# Refining an antibody Fv against Arthrobacter globiformis cold shock protein

The starting design is an antibody Fv that sits across the aromatic strands of the cold shock protein from Arthrobacter globiformis and grips an adjoining charged loop. All structures and binding outcomes here are computed predictions, with nothing measured in an assay.

Target sequence: MAQGTVKWFNAEKGFGFITPDDSDGDVFVHYSEIQTGGFKTLDENARVQFEIGQGAKGPQATGVTLV

Starting design: VH: EVQLVQSGAEVKKPGSSVKVSCKASGYTSKNYADSWVRQAPGQGLEWMGEIFAVVGFAYYAQKFQGRVTITADESTSTAYMELSSLRSEDTAVYYCARIVFLPKEREDYWGQGTLVTVSS VL: NFMLTQPHSVSESPGKTVTISCTRSSGSIGDGFVQWYQQRPGSAPTTVIYRNNNRPSGVPDRFSGSIDSSSNSASLTISGLKTEDEADYYCQSQDLETFIEVFGGGTKLTVL

In silico complex, binder last:
């Protein structure tokens, strides 16, 4: 279970990137992995908790929830 | 207001590569994508791929995967599309388009197009 | 993947109204935003509708867009047709699972 900050998210395109607290690289997030209820979107600079899993385009954030 | 100016027309031989540039002038937010779309003579629009320069993330239509590379240089406000292993059916006008995402609206800007002719 | 199907051509007289359809082959038309582009001969495309039904600045309000979940389609409607509306029109949407963007085949509008 990792924590990080939303770097960028585009709800129209359905994806974005999270900067993990203790990592040197940003992690891809698909809108389908957002577990915030309602519309699946993330605000820039939002604090999130997630796991790193394997997606269709390589490593990605999974099970993304607001902290 | 944003303007997109593309590099000039090119004539290429089969098997070679072409790199088309798209330079933006004017101020934009960082929340934008640069898309590449081509049009063969007498044909419709065909999406090739797109890049979000702010995160350095590019993705491509399956048809072009392995032959196309889309990059961006934020310091010069320029995006690039490189297509390798050219064939005669790659003869087309290649367009760049910048899509600027704002909270309640979207601004689209199109380049003038670049004719690439592939002939022996 | 899905396809977007448009009629090959439509024609109508000046002052009348035309509707160009764009039918999605699989998945829901509502799963991604639909854009519409106008392309006059010899020119780059321009965006006339974004996010299903919004007009960019400078696009006349006689251009409108809609989606219909029951027919799984989008429509571009141009009222008060003018001869300058004669152009090719393309719909476009995105496959949200793969991020791939799909264009319709295009519709030639003739204003007689």
């Amino acid at each position: 279970m990792a924590q990080g900050t939303v770097k960028w998210f585009n709800a129209e395109k359905g994806f974005g990137f999270i900067t993990p607290d203790d990592s040197d690289g940003d992690v891809f997030v698909h809108y389908s992995e957002i577990q915030t209820g309602g519309f699946k979107t993330l605000d820039e600079n939002a604090r999130v908790q997630f796991e790193i899993g394997q997606g269709a385009k390589g490593p990605q954030a999974t099970g993304v929830t607001l902290v | 207001e944003v303007q997109l100016v593309q590099s000039g027309a090119e004539v290429k031989k089969p098997g070679s590569s072409v790199k088309v540039s798209c330079k933006a002038s004017g101020y934009t937010s960082k929340n934008y994508a640069d898309s590449w779309v081509r049009q063969a003579p007498g044909q419709g629009l065909e999406w090739m791929g797109e890049i979000f320069a702010v995160v350095g993330f590019a993705y491509y239509a399956q048809k072009f995967q392995g032959r196309v590379t889309i990059t961006a240089d934020e310091s010069t406000s320029t995006a690039y599309m490189e297509l390798s292993s050219l064939r005669s059916e790659d003869t087309a006008v290649y367009y760049c388009a910048r899509i600027v995402f704002l909270p309640k609206e979207r601004e689209d800007y199109w380049g003038q197009g670049t004719l690439v002719t592939v002939s022996s | 993947n899905f396809m977007l199907t448009q009629p090959h051509s439509v024609s109508e007289s000046p002052g009348k109204t035309v509707t160009i359809s764009c039918t999605r082959s699989s998945g829901s038309i509502g799963d991604g935003f639909v854009q519409w582009y106008q392309q006059r001969p010899g020119s780059a495309p321009t965006t006339v509708i974004y996010r299903n039904n919004n007009r960019p600045s400078g696009v006349p309000d006689r251009f409108s867009g809609s989606i219909d979940s029951s027919s799984n389609s989008a429509s571009l409607t141009i009222s008060g047709l003018k001869t300058e509306d004669e152009a090719d029109y393309y719909c476009q949407s995105q496959d949200l699972e793969t991020f791939i963007e799909v264009f319709g085949g295009g519709t030639k509008l003739t204003v007689l």

Binder residues carry HC (heavy chain) or LC (light chain), and unprefixed residues are the target's. Numbering is sequential along each chain, following no antibody scheme.

In CDR-H2, HC Phe52, HC Val54, HC Val55, HC Phe57 and HC Tyr59 together cover target Trp8, Phe15, Phe17 and Phe28. LC Leu96 and LC Phe99 extend the interface to His30 and Tyr31. In the target loop, Glu12 forms salt bridges with HC Arg106 and LC Arg51, and Lys13 with HC Glu50 and LC Glu101. Each step is made on the working design, the best so far, and compared with it.

## 1. HC asparagine 31 to aspartate and HC valine 54 to isoleucine

With these swaps, predicted association is favored over the start, and both are kept. In CDR-H1, HC Asp31 retains the hydrogen bond to Trp8 and adds one to Asn10, as suits a strong acceptor. HC Ile54 still rests on Trp8, offering more nonpolar surface. Either could explain the gain.

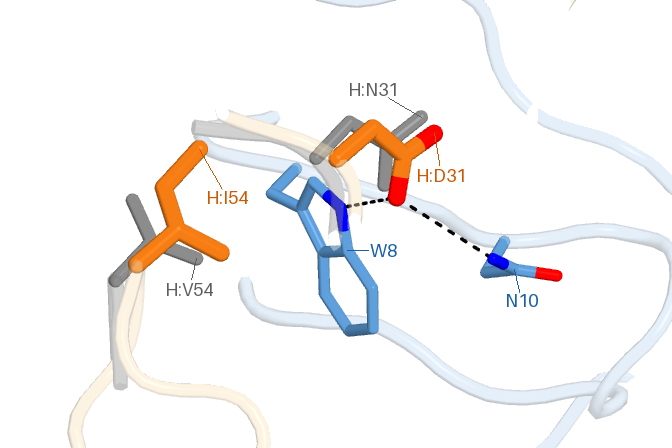
HC asparagine 31 to aspartate and HC valine 54 to isoleucine, with old side chains gray, new ones orange and target Trp8 and Asn10 blue. In every panel, a dashed line is a polar contact in that particular model; some don't hold up in repeat predictions, and the text doesn't count them.

## 2. HC aspartate 31 to phenylalanine and HC phenylalanine 52 to aspartate

The computed effect on binding is strongly unfavorable. The binder cannot be placed reliably, so its new contacts are unknown. Plausibly, it suffers from losing the hydrogen bonds of HC Asp31 and putting a charge where a ring met Trp8, Lys13 and Phe15.

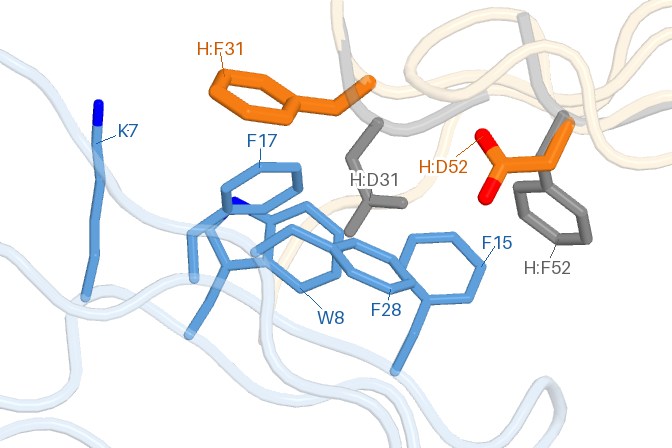
Both HC swaps near Trp8, Phe15 and Phe17, with the old binder overlaid on the new placement.

## 3. HC phenylalanine 52 to tryptophan, HC isoleucine 54 to valine and HC valine 55 to leucine

These swaps sharply decrease predicted affinity. HC Trp52 keeps the old ring's partners, but HC Val54 loses Trp8, HC Leu55 loses Lys7, and HC Phe57 leaves Phe28. Extra bulk may disturb how CDR-H2 lies on the strands.

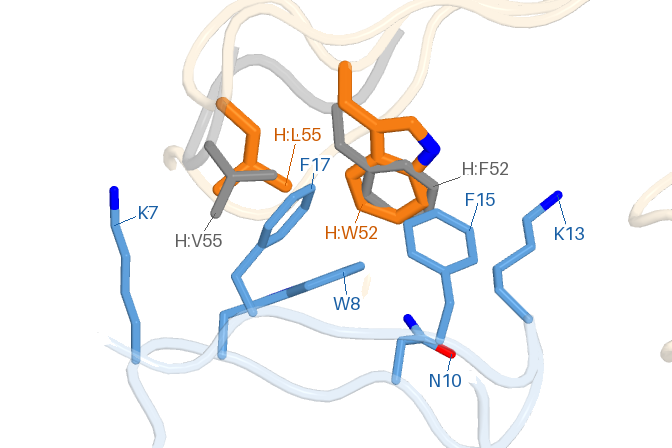
HC phenylalanine 52 to tryptophan and HC valine 55 to leucine near Lys7, Trp8, Phe15 and Phe17.

## 4. HC isoleucine 54 to phenylalanine and LC phenylalanine 99 to glutamine

Modelled association is heavily disfavored relative to the working design. HC Phe54 meets Lys7 instead of Trp8, which also loses HC Asp31 and HC Phe52. LC Gln99 keeps Phe15 and hydrogen-bonds to the Lys13 backbone, but gives up Phe28 and Lys57. The new polar contact probably cannot repay the lost aromatic packing.

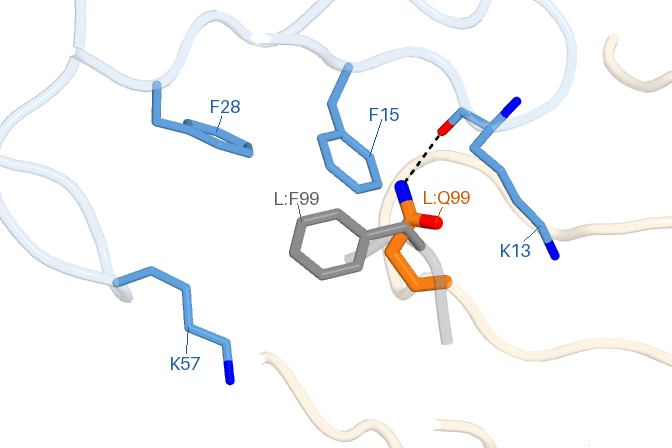
LC phenylalanine 99 to glutamine near Lys13, Phe15, Phe28 and Lys57.

## 5. HC arginine 106 to tyrosine, LC glutamine 94 to tyrosine and LC leucine 96 to isoleucine

The predicted effect on binding is very unfavorable, and the binder sits differently. HC Tyr106 cannot form the Glu12 salt bridge. LC Tyr94 moves from Lys13 to Lys57, and LC Ile96 from His30 and Tyr31 to Phe28 and Gly58. The rearrangement cannot be assigned to one swap.

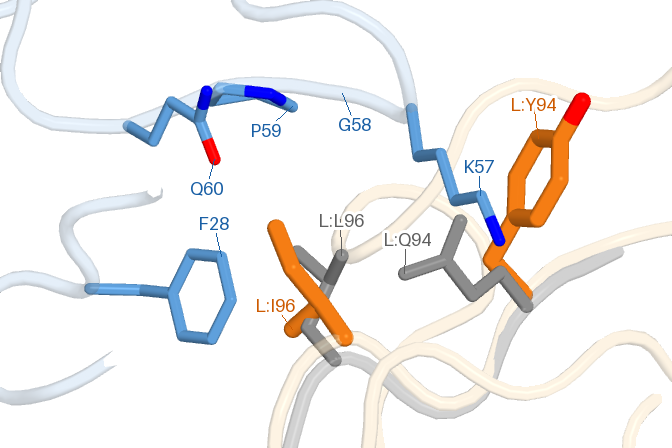
Both LC swaps near Phe28, Lys57 and Gly58, with the old binder overlaid on the new placement.

## 6. HC isoleucine 54 to tryptophan, HC valine 55 to phenylalanine and LC phenylalanine 33 to glutamine

Introducing these swaps greatly lowers expected affinity. HC Trp54 finds no lasting contact, HC Phe55 loses Phe17, and HC Phe57 loses Phe28. LC Gln33 still lies against Glu12. Large rings seem to fit this part of CDR-H2 less well than compact branched side chains.

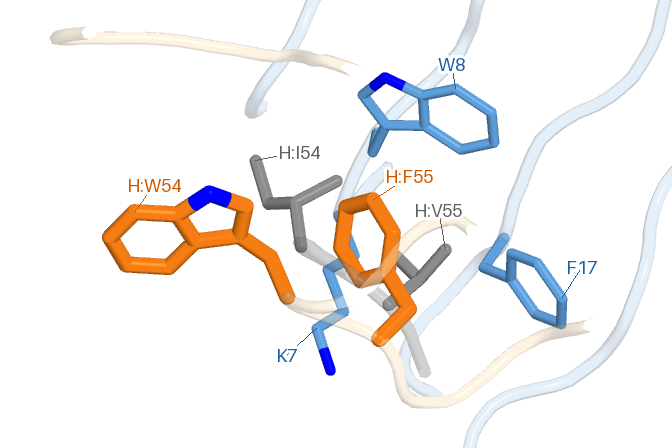
Both HC swaps near Lys7, Trp8 and Phe17.

## 7. LC phenylalanine 33 to leucine and LC phenylalanine 99 to tyrosine

For this binder, predicted association is disfavored. LC Leu33 stays on Glu12, and LC Tyr99 keeps Phe15, Phe28 and Lys57. The contacts do not explain the decline.

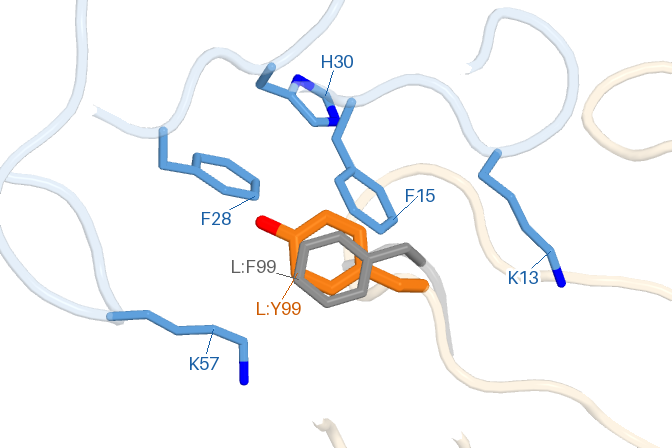
LC phenylalanine 99 to tyrosine near Phe15, Phe28 and Lys57.

## 8. HC phenylalanine 57 to tyrosine, HC phenylalanine 101 to glutamine and LC threonine 98 to tryptophan

The modelled effect on binding is unfavorable. HC Tyr57 keeps its aromatic neighbors and adds a hydrogen bond to Lys57, while LC Trp98 loses a faint contact there. HC Gln101 trades packing across Asn10, Glu12 and Lys13 for a hydrogen bond to Glu12. Uncovering that loop may be the cost.

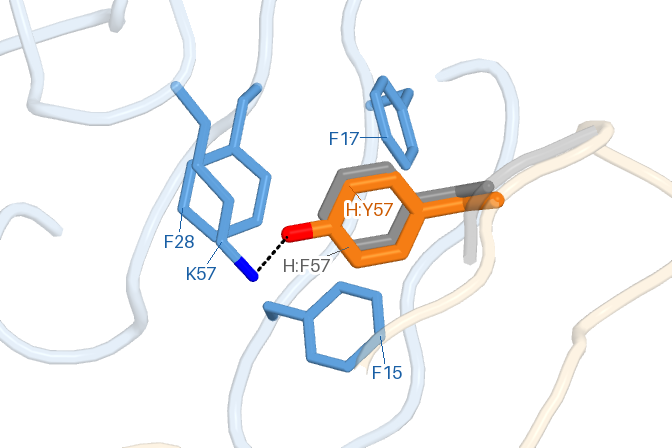
HC phenylalanine 57 to tyrosine near Phe15, Phe17, Phe28 and Lys57.

## 9. HC glutamate 50 to serine, HC isoleucine 54 to leucine and LC leucine 96 to tryptophan

These swaps steeply reduce computed affinity. HC Ser50 drops the Lys13 salt bridge, HC Leu54 only grazes Trp8, and LC Arg51 loses its bridge to Glu12. LC Trp96 adds contacts from Glu12 to Gly14, apparently too little to compensate.

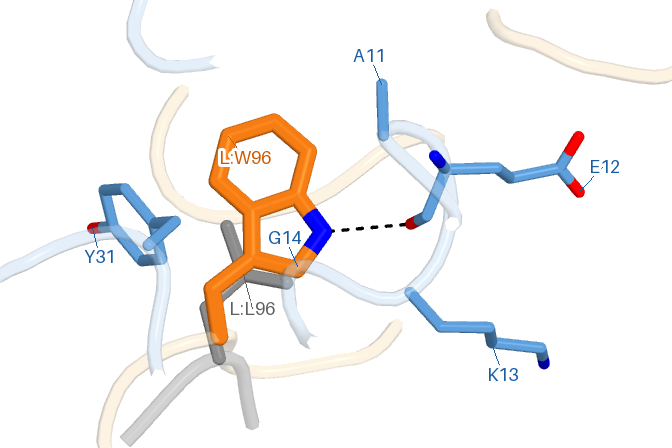
LC leucine 96 to tryptophan near Glu12, Lys13, Gly14 and Tyr31.

## 10. HC glycine 56 to asparagine and LC threonine 98 to isoleucine

Predicted association is slightly favored over the working design, and both swaps carry forward. Neither new residue holds a contact with the target, so the effect may be indirect. Nearby, LC Glu97 gains a hydrogen bond to Tyr31, and LC Leu96 replaces LC Gln94 against Lys13.

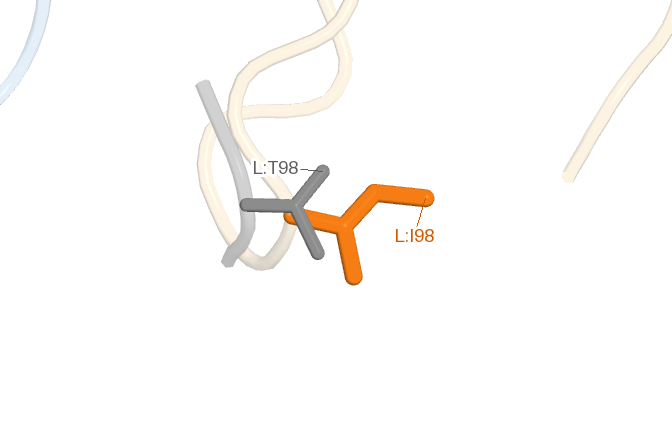
LC threonine 98 to isoleucine, with no target residue close enough to draw.

## 11. HC phenylalanine 101 to arginine, LC glutamine 94 to lysine and LC leucine 96 to glutamine

The expected effect on binding is strongly unfavorable, and no dependable arrangement of the complex emerges. The swaps remove nonpolar side chains from Lys13 and add positive charge near it, so lost packing and repulsion are both possible causes.

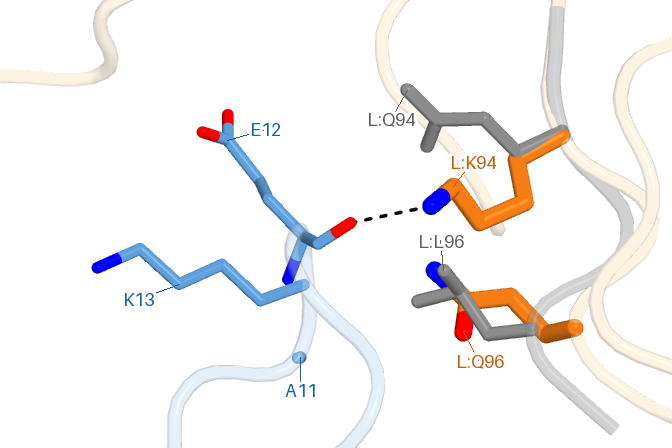
Both LC swaps near Ala11, Glu12 and Lys13, with the old binder overlaid on the new placement.

## 12. HC phenylalanine 52 to valine and LC leucine 96 to glutamine

This pair decreases predicted affinity. HC Val52 keeps Trp8 and Phe15, and LC Gln96 keeps His30 and Tyr31, but both leave Lys13. Reduced cover for the lysine's hydrocarbon stem may matter, although LC Gln94 returns to it. LC Phe99 also loses Phe15, and LC Glu97 its bond to Tyr31.

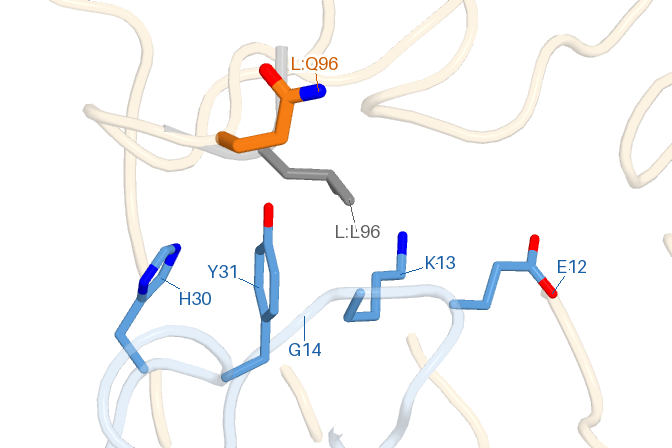
LC leucine 96 to glutamine near Lys13, His30 and Tyr31.

## 13. LC glutamate 97 to aspartate, LC phenylalanine 99 to leucine and LC glutamate 101 to aspartate

Computed association is favored, and all three swaps join the working design. LC Asp97 preserves the Tyr31 hydrogen bond and LC Asp101 the Lys13 salt bridge. LC Leu99 stays on Phe15 and Phe28, exchanging His30 for Lys57. Shorter acids may make the same bonds while sacrificing less flexibility, though no swap is tested alone.

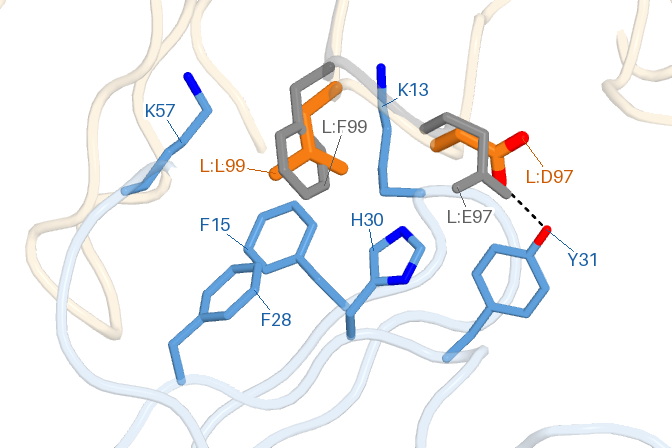
LC phenylalanine 99 to leucine and LC glutamate 97 to aspartate near Phe15, Phe28 and Tyr31.

## 14. LC leucine 96 to glutamate and LC leucine 99 to tyrosine

The predicted effect on binding is unfavorable. LC Glu96 keeps its backbone hydrogen bond to His30 but no longer leans on Lys13 or Tyr31, and LC Asp97 loses its bond to Tyr31. LC Tyr99 retains leucine's partners. The cost could lie in releasing Tyr31 or in bringing a hydroxyl to a largely nonpolar patch.

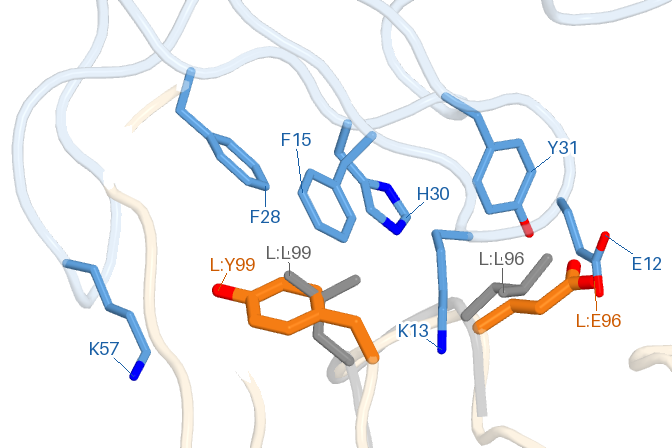
LC leucine 96 to glutamate and LC leucine 99 to tyrosine near Phe15, Phe28, His30 and Tyr31.

## 15. LC phenylalanine 33 to leucine, LC glutamine 94 to histidine and LC leucine 96 to aspartate

These swaps leave modelled affinity about unchanged and are not kept. LC Asp96 holds His30 and Tyr31 but releases Lys13, which LC His94 takes up through packing and a hydrogen bond to its backbone. LC Leu33 stays on Glu12, while HC Arg106 loses its salt bridge. Gains and losses appear to cancel.

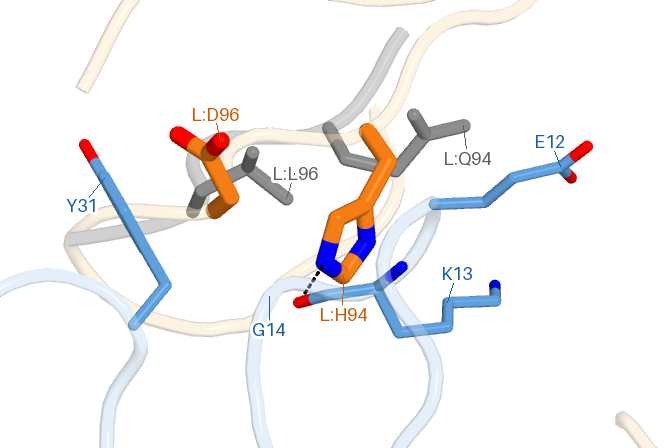
LC leucine 96 to aspartate and LC glutamine 94 to histidine near Glu12, Lys13 and Tyr31.

## 16. HC valine 55 to phenylalanine, LC leucine 96 to histidine and LC aspartate 97 to leucine

Predicted association is strongly disfavored. HC Phe55 keeps valine's partners, but neighboring HC Ile54 comes off Trp8, suggesting crowding. LC Leu97 has no side-chain acceptor for Tyr31 and merely brushes it. LC His96 gains contacts with Glu12 and Gly14 without rescuing the design.

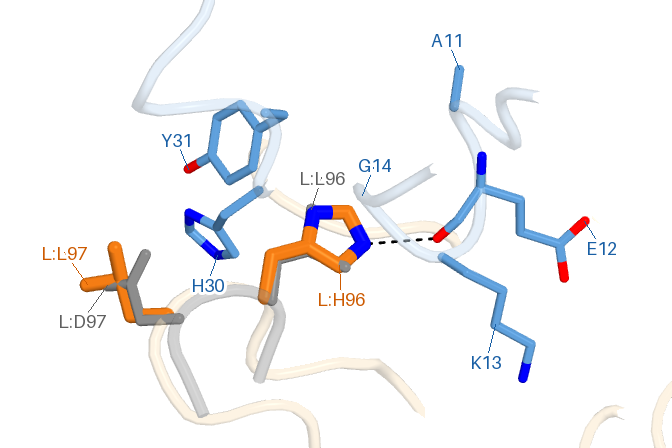
Both LC swaps near Glu12, Lys13, His30 and Tyr31.

## 17. HC valine 55 to leucine and LC glutamine 94 to glutamate

The computed effect on binding is unfavorable. HC Leu55 loses Lys7, and HC Ile54 again leaves Trp8. LC Glu94 forms a salt bridge with Lys13 while LC Asp101 loses its own, so the added acid seems only to displace an existing partner.

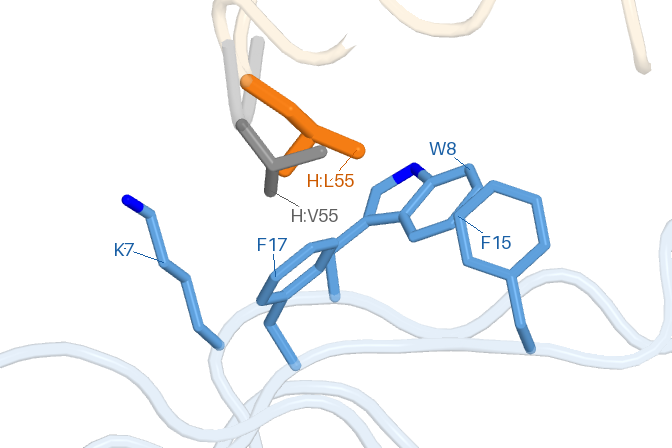
HC valine 55 to leucine near Lys7, Trp8, Phe15 and Phe17.

## The final design

The best design is that of step 13, which also carries the swaps of steps 1 and 10. Its predicted binding is far better than the start's, and its interface is modelled with confidence.

Final design: VH: EVQLVQSGAEVKKPGSSVKVSCKASGYTSKDYADSWVRQAPGQGLEWMGEIFAIVNFAYYAQKFQGRVTITADESTSTAYMELSSLRSEDTAVYYCARIVFLPKEREDYWGQGTLVTVSS VL: NFMLTQPHSVSESPGKTVTISCTRSSGSIGDGFVQWYQQRPGSAPTTVIYRNNNRPSGVPDRFSGSIDSSSNSASLTISGLKTEDEADYYCQSQDLDILIDVFGGGTKLTVL

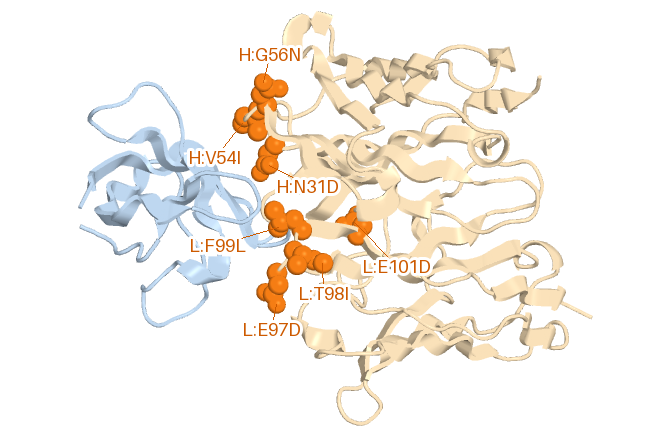
The final complex, with the target pale blue, the binder pale orange and side chains that differ from the start as orange spheres.

## What this target wants

Because swaps come in groups, preferences at single positions are inferences. On the target's aromatic face, the predictions favor rings at HC Phe52 and HC Phe57, compact beta-branched residues at HC Ile54 and HC Val55, and a nonpolar side chain such as LC Leu99. At the edges they favor short hydrogen-bond acceptors: HC Asp31 for Trp8 and LC Asp97 for Tyr31.

Around the charged loop, they favor acids for Lys13 (HC Glu50, LC Asp101), arginines for Glu12 (LC Arg51, HC Arg106) and nonpolar cover from HC Phe101. LC Leu96 also fits, though aspartate there is tolerated in a design that includes LC His94.

The predictions argue against enlarging HC Val55, placing a ring at HC position 54, using polar side chains at LC position 99, adding positive charge near Lys13, and trading broad packing for an isolated hydrogen bond.